Scientist: The target is an acyl-CoA thioesterase from Streptomyces: MARYTFHCPLRWSDSDTNQHINNVAFARYLEEARVHLQYDMTRALADRAPKDTAYIVARQEIAFRRPLLYRPEPVTIETWVTKIAGASLVLAYEIKDGEDVYATASSTLVSFNTVQQRPARLSDAERDYLTPLLEA

The starting antibody Fv, numbered sequentially along each chain, is: VH: EVQLVESGGGLIQPGGSLRLSCAASGLTLSIYYMSWVRQAPGKGLEWVSVILLDGSTYYADSVKGRFTISRDNSKNTLYLQMNSLRAEDTAVYYCARGFFMIDSWGQGTLVTVSS VL: DIQMTQSPSSLSASVGDRVTITCQASQDINSMRNWYQQKPGKAPKLLIYDELILQTGVPSRFSGSGSGTDFTFTISSLQPEDIATYYCQQFYARPITFGQGTRLEIK

Co-folded model of the target and the binder:
Amino acid sequence: MARYTFHCPLRWSDSDTNQHINNVAFARYLEEARVHLQYDMTRALADRAPKDTAYIVARQEIAFRRPLLYRPEPVTIETWVTKIAGASLVLAYEIKDGEDVYATASSTLVSFNTVQQRPARLSDAERDYLTPLLEA
Amino acid sequence: EVQLVESGGGLIQPGGSLRLSCAASGLTLSIYYMSWVRQAPGKGLEWVSVILLDGSTYYADSVKGRFTISRDNSKNTLYLQMNSLRAEDTAVYYCARGFFMIDSWGQGTLVTVSS
Amino acid sequence: DIQMTQSPSSLSASVGDRVTITCQASQDINSMRNWYQQKPGKAPKLLIYDELILQTGVPSRFSGSGSGTDFTFTISSLQPEDIATYYCQQFYARPITFGQGTRLEIK
């Protein structure tokens, strides 16, 4: 099974007074990772990509494993799928340098139609793209 | 461990006001949809209000204009300001994480509106 | 608002029985529903979300099925700790709405 890899730049302004990346900044880094995944999926699906659709974070859990210090080099974020449901999916994440894991996370995303302003079911095309990222 | 602890419930006369608080631990409120859900004694569940990630708020029609949901990120606390209370607002009020699917609930705080 | 109507309103069953609770939506909700358990004196607990998905830590004896407007919640082999009131909930349209509940007791 494959994991989606994103190299996430850090920002010095994300540091707290102890030079540690602020816990709230981790949520923004996860958002960057999933937005990049969504753009890659949309490009790959082309004409099959759903229209007027956003993924909304319905719930998220972040476990902080060790402090991440600011540095100019990006941190690696691996993202994969743990569940594909009717209108929702669950992403899992590791924020890491090699074997050094700074945080693990899970996000439940609801597919949402931005014109109708209600949840929408995941299309067959989306399922086809996401299935290779699925790990049990 | 995620914990949501409500407070501020009590007995109040019709037309009165109360402010409910929900202190969160084990999670950062500002990165979740947060809801208030109520349950009248012996009755089912009724969604009351949600605050979204961007701070947008939505309300059930039965409370719109009278109730205001808000949060204080520095205190990691969710609030429900309840004005112009009516007897039908009598319920246990739960602080809850989520909106589409609600996966964490507080123990609830009882609000009784009675003359 | 979308009404969710549960049947039966209460039932009694023996340990080991298969228990079935139904929920009917007032309109097609595109299968967008959840199931909650509320034990006496406790807050509700999410059991099944988005049609079929068991919440983490929920035993496999719980399941959901159905489509259109008619949905079923099943406990394949009732256990003593399953005494509770069960609620269905739709998330297809705002406001989200719950069923009136089904109270389950052990004989």

Colleague: All structures and outcomes here are computed, not measured, with each effect drawn from a comparison of predicted interfaces.

Scientist: The first trial is VL M32A + VL R94I. What happens?

Colleague: It is expected to hurt badly, so the starting design remains the incumbent. VL M32 lies against target A87, P119, A120 and R121, while VL R94 has no consistent contact. The variant cannot be placed reliably on the target. Alanine may be too short to fill the methionine's space, though either substitution could be responsible.

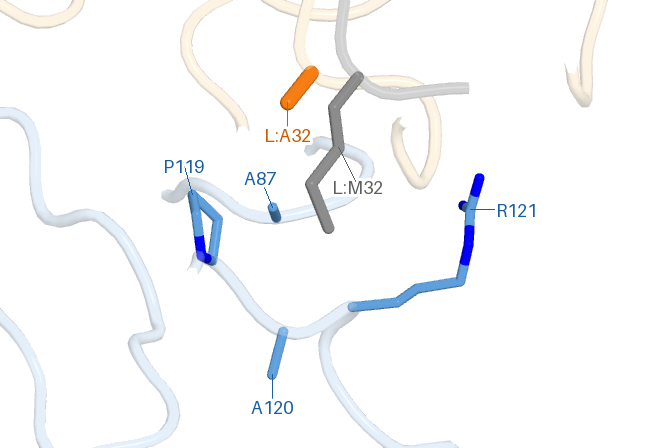
VL M32A is shown near target A87, P119, A120 and R121, with the old side chain gray, the new one orange and target residues blue. These views use one predicted model apiece and draw its polar contacts as dashes; the text counts only contacts that most of the models share.

Scientist: What about VH I31P + VL Y92L?

Colleague: That is a poorer predicted binder, with an uncertain placement, and it is dropped. In the incumbent, VH I31 touches target A27, and VL Y92 rests against target R118 and hydrogen-bonds to it. Leucine lacks tyrosine's ring and hydroxyl, and proline could distort CDR-H1, but their effects cannot be separated.

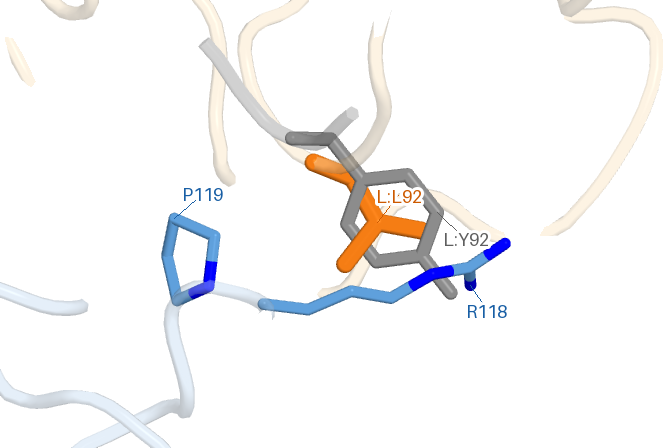
VL Y92L is shown with target R118 and P119.

Scientist: And VL L52I, in CDR-L2?

Colleague: It is expected to hurt a great deal and is not kept. No dependable binding arrangement emerges, yet VL L52 has no steady target contact to lose, so the contacts don't explain it. Perhaps branching closer to the backbone disturbs the loop, whose neighboring residues do reach the target.

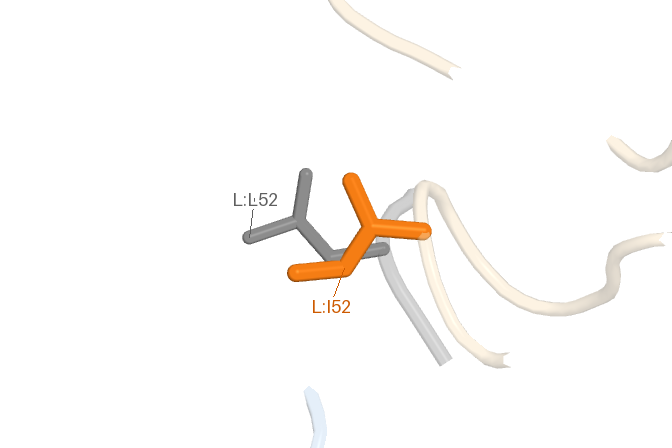
VL L52I is shown, with no target residue close enough to draw.

Scientist: How does VH L53V + VL F91Y fare?

Colleague: It is a far poorer predicted binder, and the incumbent stands. VH L53 only grazes target V57, while VL F91 sits against target P119. The variant's position on the target is unresolved. An added hydroxyl might be awkward in that nonpolar contact, but the shorter VH side chain could also matter.

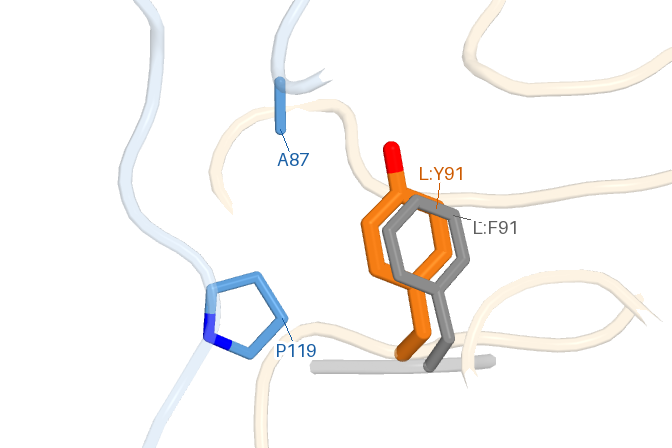
VL F91Y is shown with target A87 and P119.

Scientist: What does VH D103N do in CDR-H3?

Colleague: It is expected to hurt, so aspartate stays. VH D103 lies against target R59 and forms a salt bridge with it. Asparagine keeps the contact but has no charge for the bridge. That loss plausibly outweighs a new contact between VH F100 and target A58, at least in this background.

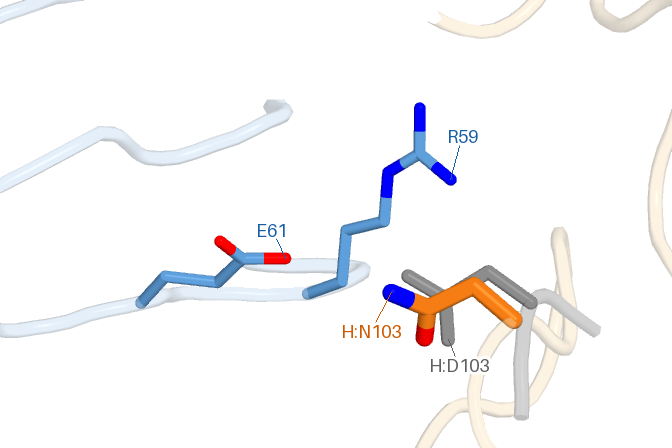
VH D103N is shown with target R59 and E61.

Scientist: And VL Q55E?

Colleague: This is a better predicted binder and becomes the incumbent. Glutamine's hydrogen bond to target R59 gives way to a salt bridge. Glutamate has nearly the same shape, so the gain probably comes from its charge complementing the arginine. There is a possible cost, as VH D103 now sits close to the similarly charged target E61.

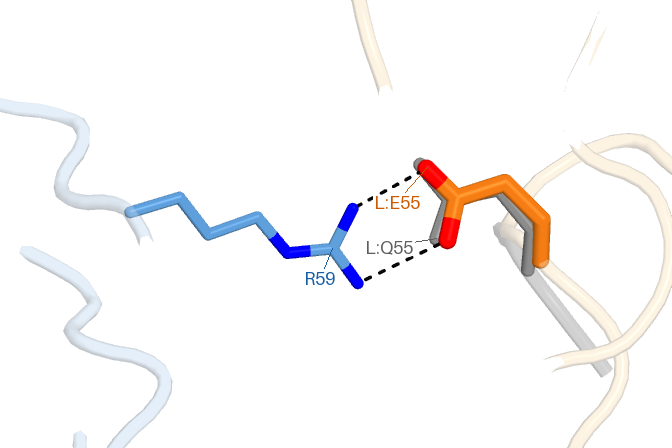
VL Q55E is shown with target R59.

Scientist: What comes of VL D50S + VL E55Q?

Colleague: The pair is expected to hurt severely and is discarded, with no trustworthy placement on the target. VL D50 nestles against target A85, G86 and A87, hydrogen-bonding to the backbone of G86, A87 and S88 and to the S88 side chain. VL E55Q gives up the bridge to target R59, but merely restores the starting residue, which supported a defined interface. That points to VL D50S, presumably because one short hydroxyl cannot replace a carboxylate accepting several hydrogen bonds.

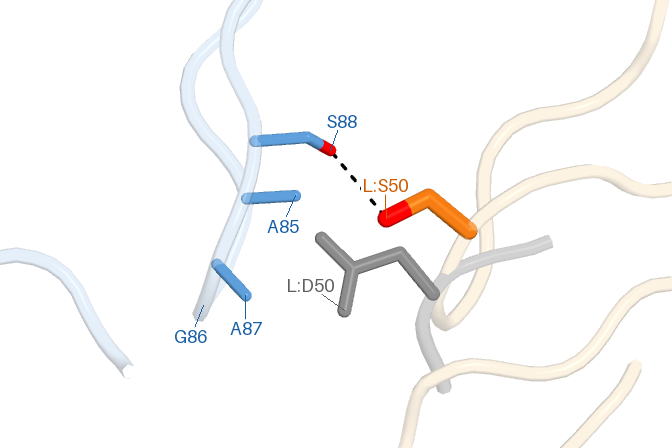
VL D50S is shown with target A85, G86, A87 and S88.

Scientist: What about VH Y33F + VH L52W?

Colleague: Together they are expected to help, and both enter the incumbent. VH Y33 touched target I56, and phenylalanine reaches both I56 and A58. At VH 52, leucine had no regular contact, whereas tryptophan brushes I56. Meanwhile, VH I31 loses target A27. Nonpolar rings seem suited to this hydrophobic stretch of strand, although neither substitution can be credited alone.

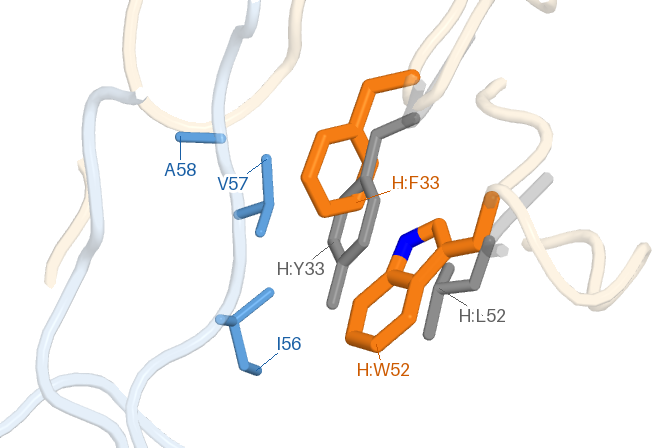
VH Y33F + VH L52W is shown with target I56, V57 and A58.

Scientist: How about VL N30D, in CDR-L1?

Colleague: It is expected to make little difference, so asparagine is retained. VL N30 lies against target R121 and hydrogen-bonds to it through its own backbone. Aspartate stays in contact but trades that bond for a salt bridge, and the exchange appears to be about even.

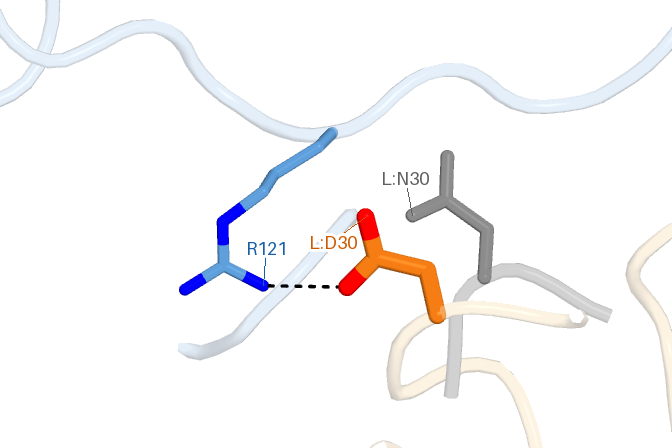
VL N30D is shown with target R121.

Scientist: What happens with VH D103S + VL I96H?

Colleague: The result is a better predicted binder, which takes over as the incumbent. Serine still touches target R59, without the salt bridge, and neither residue at VL 96 contacts the target consistently. Two hydrogen bonds appear elsewhere, from VH R97 to the backbone of target Q60 and from the backbone of VL L54 to target K83.

With VL E55 now pairing with R59, the aspartate may be dispensable, and removing it could ease repulsion from target E61. But VH D103N was expected to hurt in the earlier background, and the histidine may contribute indirectly, so the cause remains open.

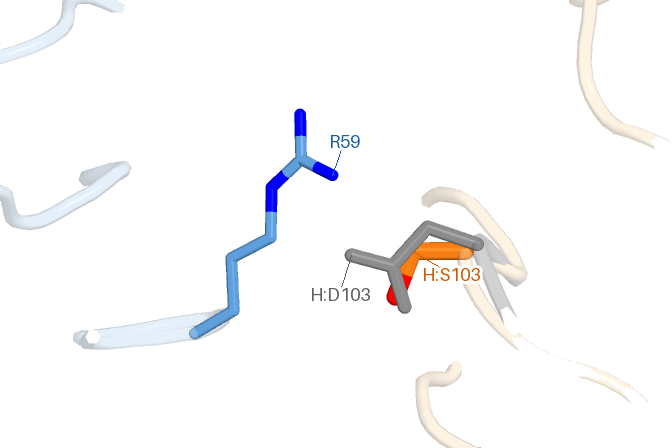
VH D103S is shown with target R59.

Scientist: And VL N30S?

Colleague: Predicted binding is essentially unchanged, and the incumbent stays. Serine loses the backbone hydrogen bond and makes only glancing contact with target R121. Taken with the aspartate result, this suggests the position tolerates several small polar residues.

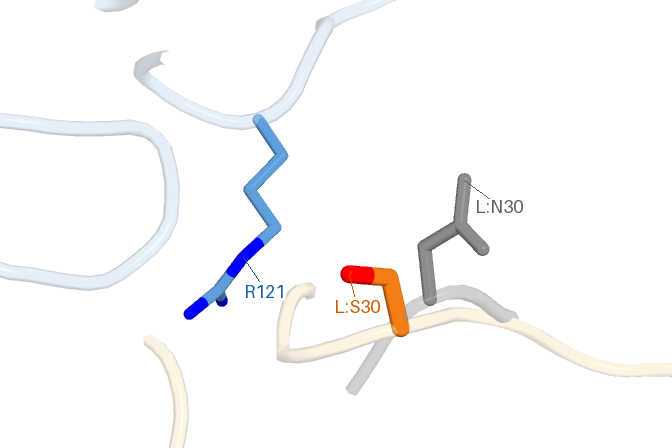
VL N30S is shown with target R121.

Scientist: What does VH S103D + VL Y92I give?

Colleague: It gives a poorer predicted binder and is set aside. Aspartate regains its salt bridge to target R59, but the hydrogen bonds from VH R97 to target Q60 and from VL L54 to target K83 disappear. Where VL Y92 lay against target R118, isoleucine only skims R118 and P119. Either substitution could be costly, and the restored bridge evidently doesn't compensate.

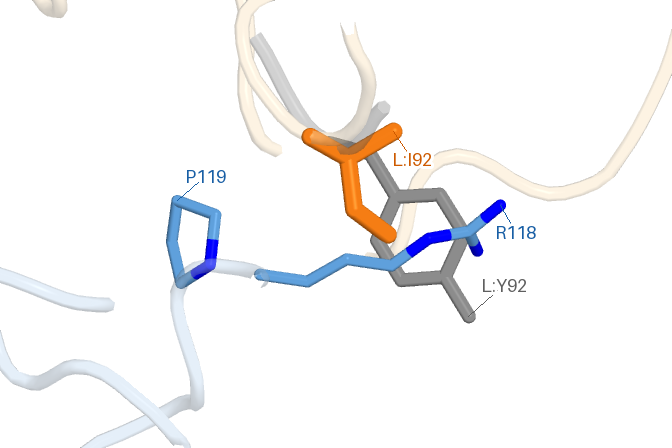
VL Y92I is shown with target R118 and P119.

Scientist: How does VH I31D + VL A93E turn out?

Colleague: It is expected to hurt, so neither is carried forward. VH 31 has no stable contact before or after. VL A93 had none either, but glutamate reaches target R118 for a salt bridge, and VH F100 picks up target I56. However, both VH Y32's contact with target Q60 and VH R97's hydrogen bond to its backbone are lost. Weakening the hold on that strand may cost more than the bridge supplies.

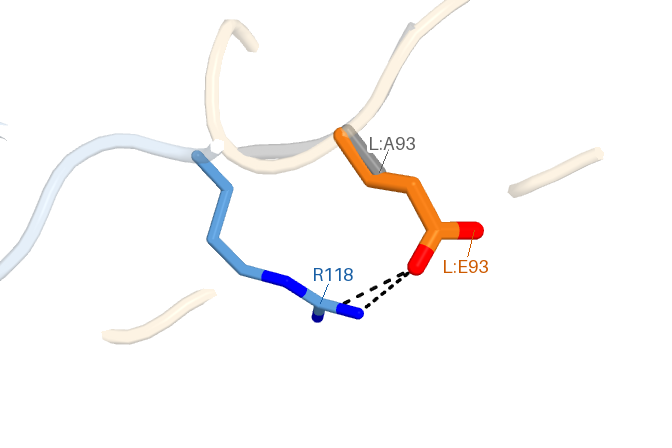
VL A93E is shown with target R118.

Scientist: What about VL D50E + VL I53V?

Colleague: That is a much poorer predicted binder, and the incumbent holds. Glutamate preserves aspartate's contacts and hydrogen bonds with the target loop from A85 to S88. Valine keeps isoleucine's contact with target K83 but loses A85. VL M32 also loses target A87, and VH R97 loses its bond to target Q60. The longer acid might nudge the binder out of position, or the shorter valine might leave a gap.

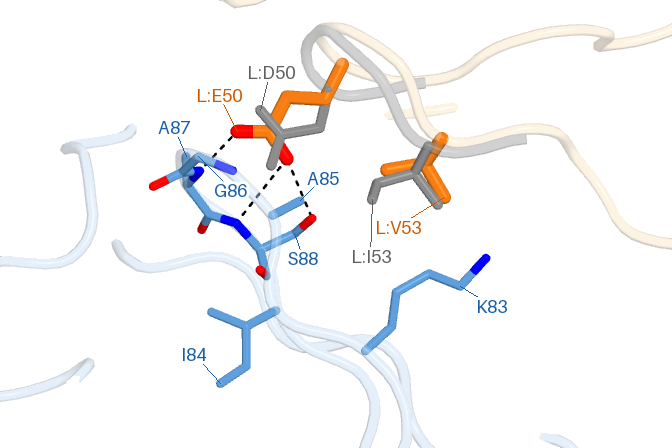
VL D50E + VL I53V is shown with target K83, I84, A85, G86, A87 and S88.

Scientist: And VH T28Y + VL E55Y?

Colleague: These are expected to hurt and are not adopted. Neither residue at VH 28 makes lasting contact. Tyrosine at VL 55 lies against target R59 and hydrogen-bonds to it, replacing the salt bridge. VH R97 now also touches R59, bringing two positive charges together, and VH M101 loses target T108. This fits the earlier preference for glutamate over glutamine, though VH T28Y may share responsibility.

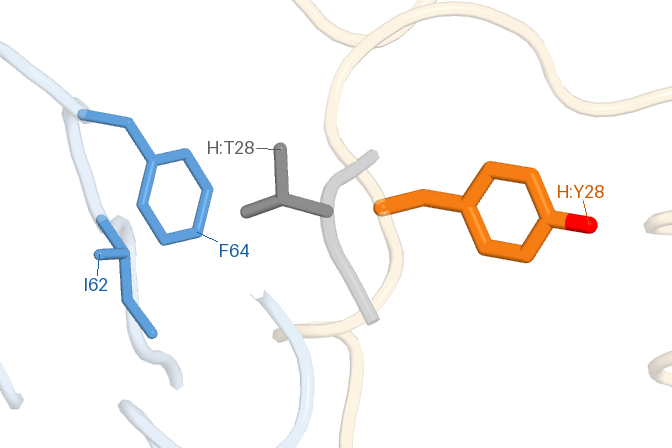
VH T28Y is shown with target I62 and F64.

Scientist: Which design is best overall?

Colleague: The incumbent, carrying VH Y33F + VH L52W + VH D103S + VL Q55E + VL I96H, is a far better predicted binder than the start, with a confidently modelled interface: VH: EVQLVESGGGLIQPGGSLRLSCAASGLTLSIYFMSWVRQAPGKGLEWVSVIWLDGSTYYADSVKGRFTISRDNSKNTLYLQMNSLRAEDTAVYYCARGFFMISSWGQGTLVTVSS VL: DIQMTQSPSSLSASVGDRVTITCQASQDINSMRNWYQQKPGKAPKLLIYDELILETGVPSRFSGSGSGTDFTFTISSLQPEDIATYYCQQFYARPHTFGQGTRLEIK

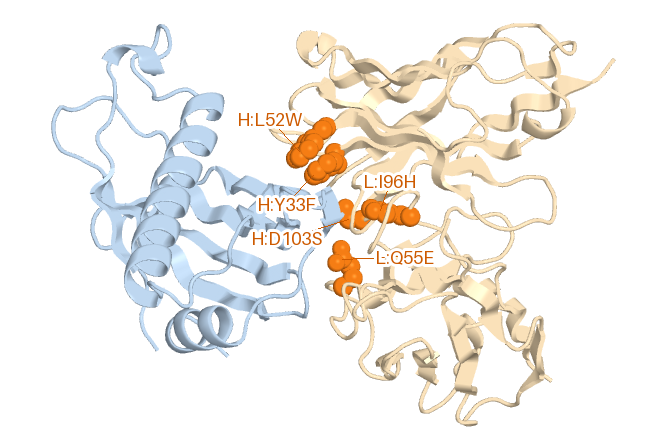
The whole final complex is shown, with the target pale blue, the binder pale orange and side chains that differ from the start as orange spheres.

Scientist: So what does this target want from a binder?

Colleague: The predictions favor an acid at VL 55 facing target R59, the one gain traced to a single substitution. Alongside it, they favor serine at VH 103 and histidine at VL 96, a combination in which VH R97 bonds to the target Q60 backbone and pairs with E61. Target I56 and A58 suit nonpolar aromatics, supplied by VH F33 and W52, with VH Y32 covering V57, R59 and Q60.

The target loop from A85 to S88 appears to want the short carboxylate of VL D50, with VL I53 beside it. Hydrophobic bulk from VH F100, VL M32 and VL F91 surrounds target P119, while VL Y92 meets R118 and VL E51 pairs with R121. VL 30 accepts asparagine, aspartate or serine.

The predictions argue against isoleucine at VL 52 and, less certainly because the substitutions came in pairs, against shrinking VL M32, VL I53 or VL Y92, or altering VL D50 or VL F91. They also caution against adding salt bridges at the expense of existing contacts, especially those with target Q60.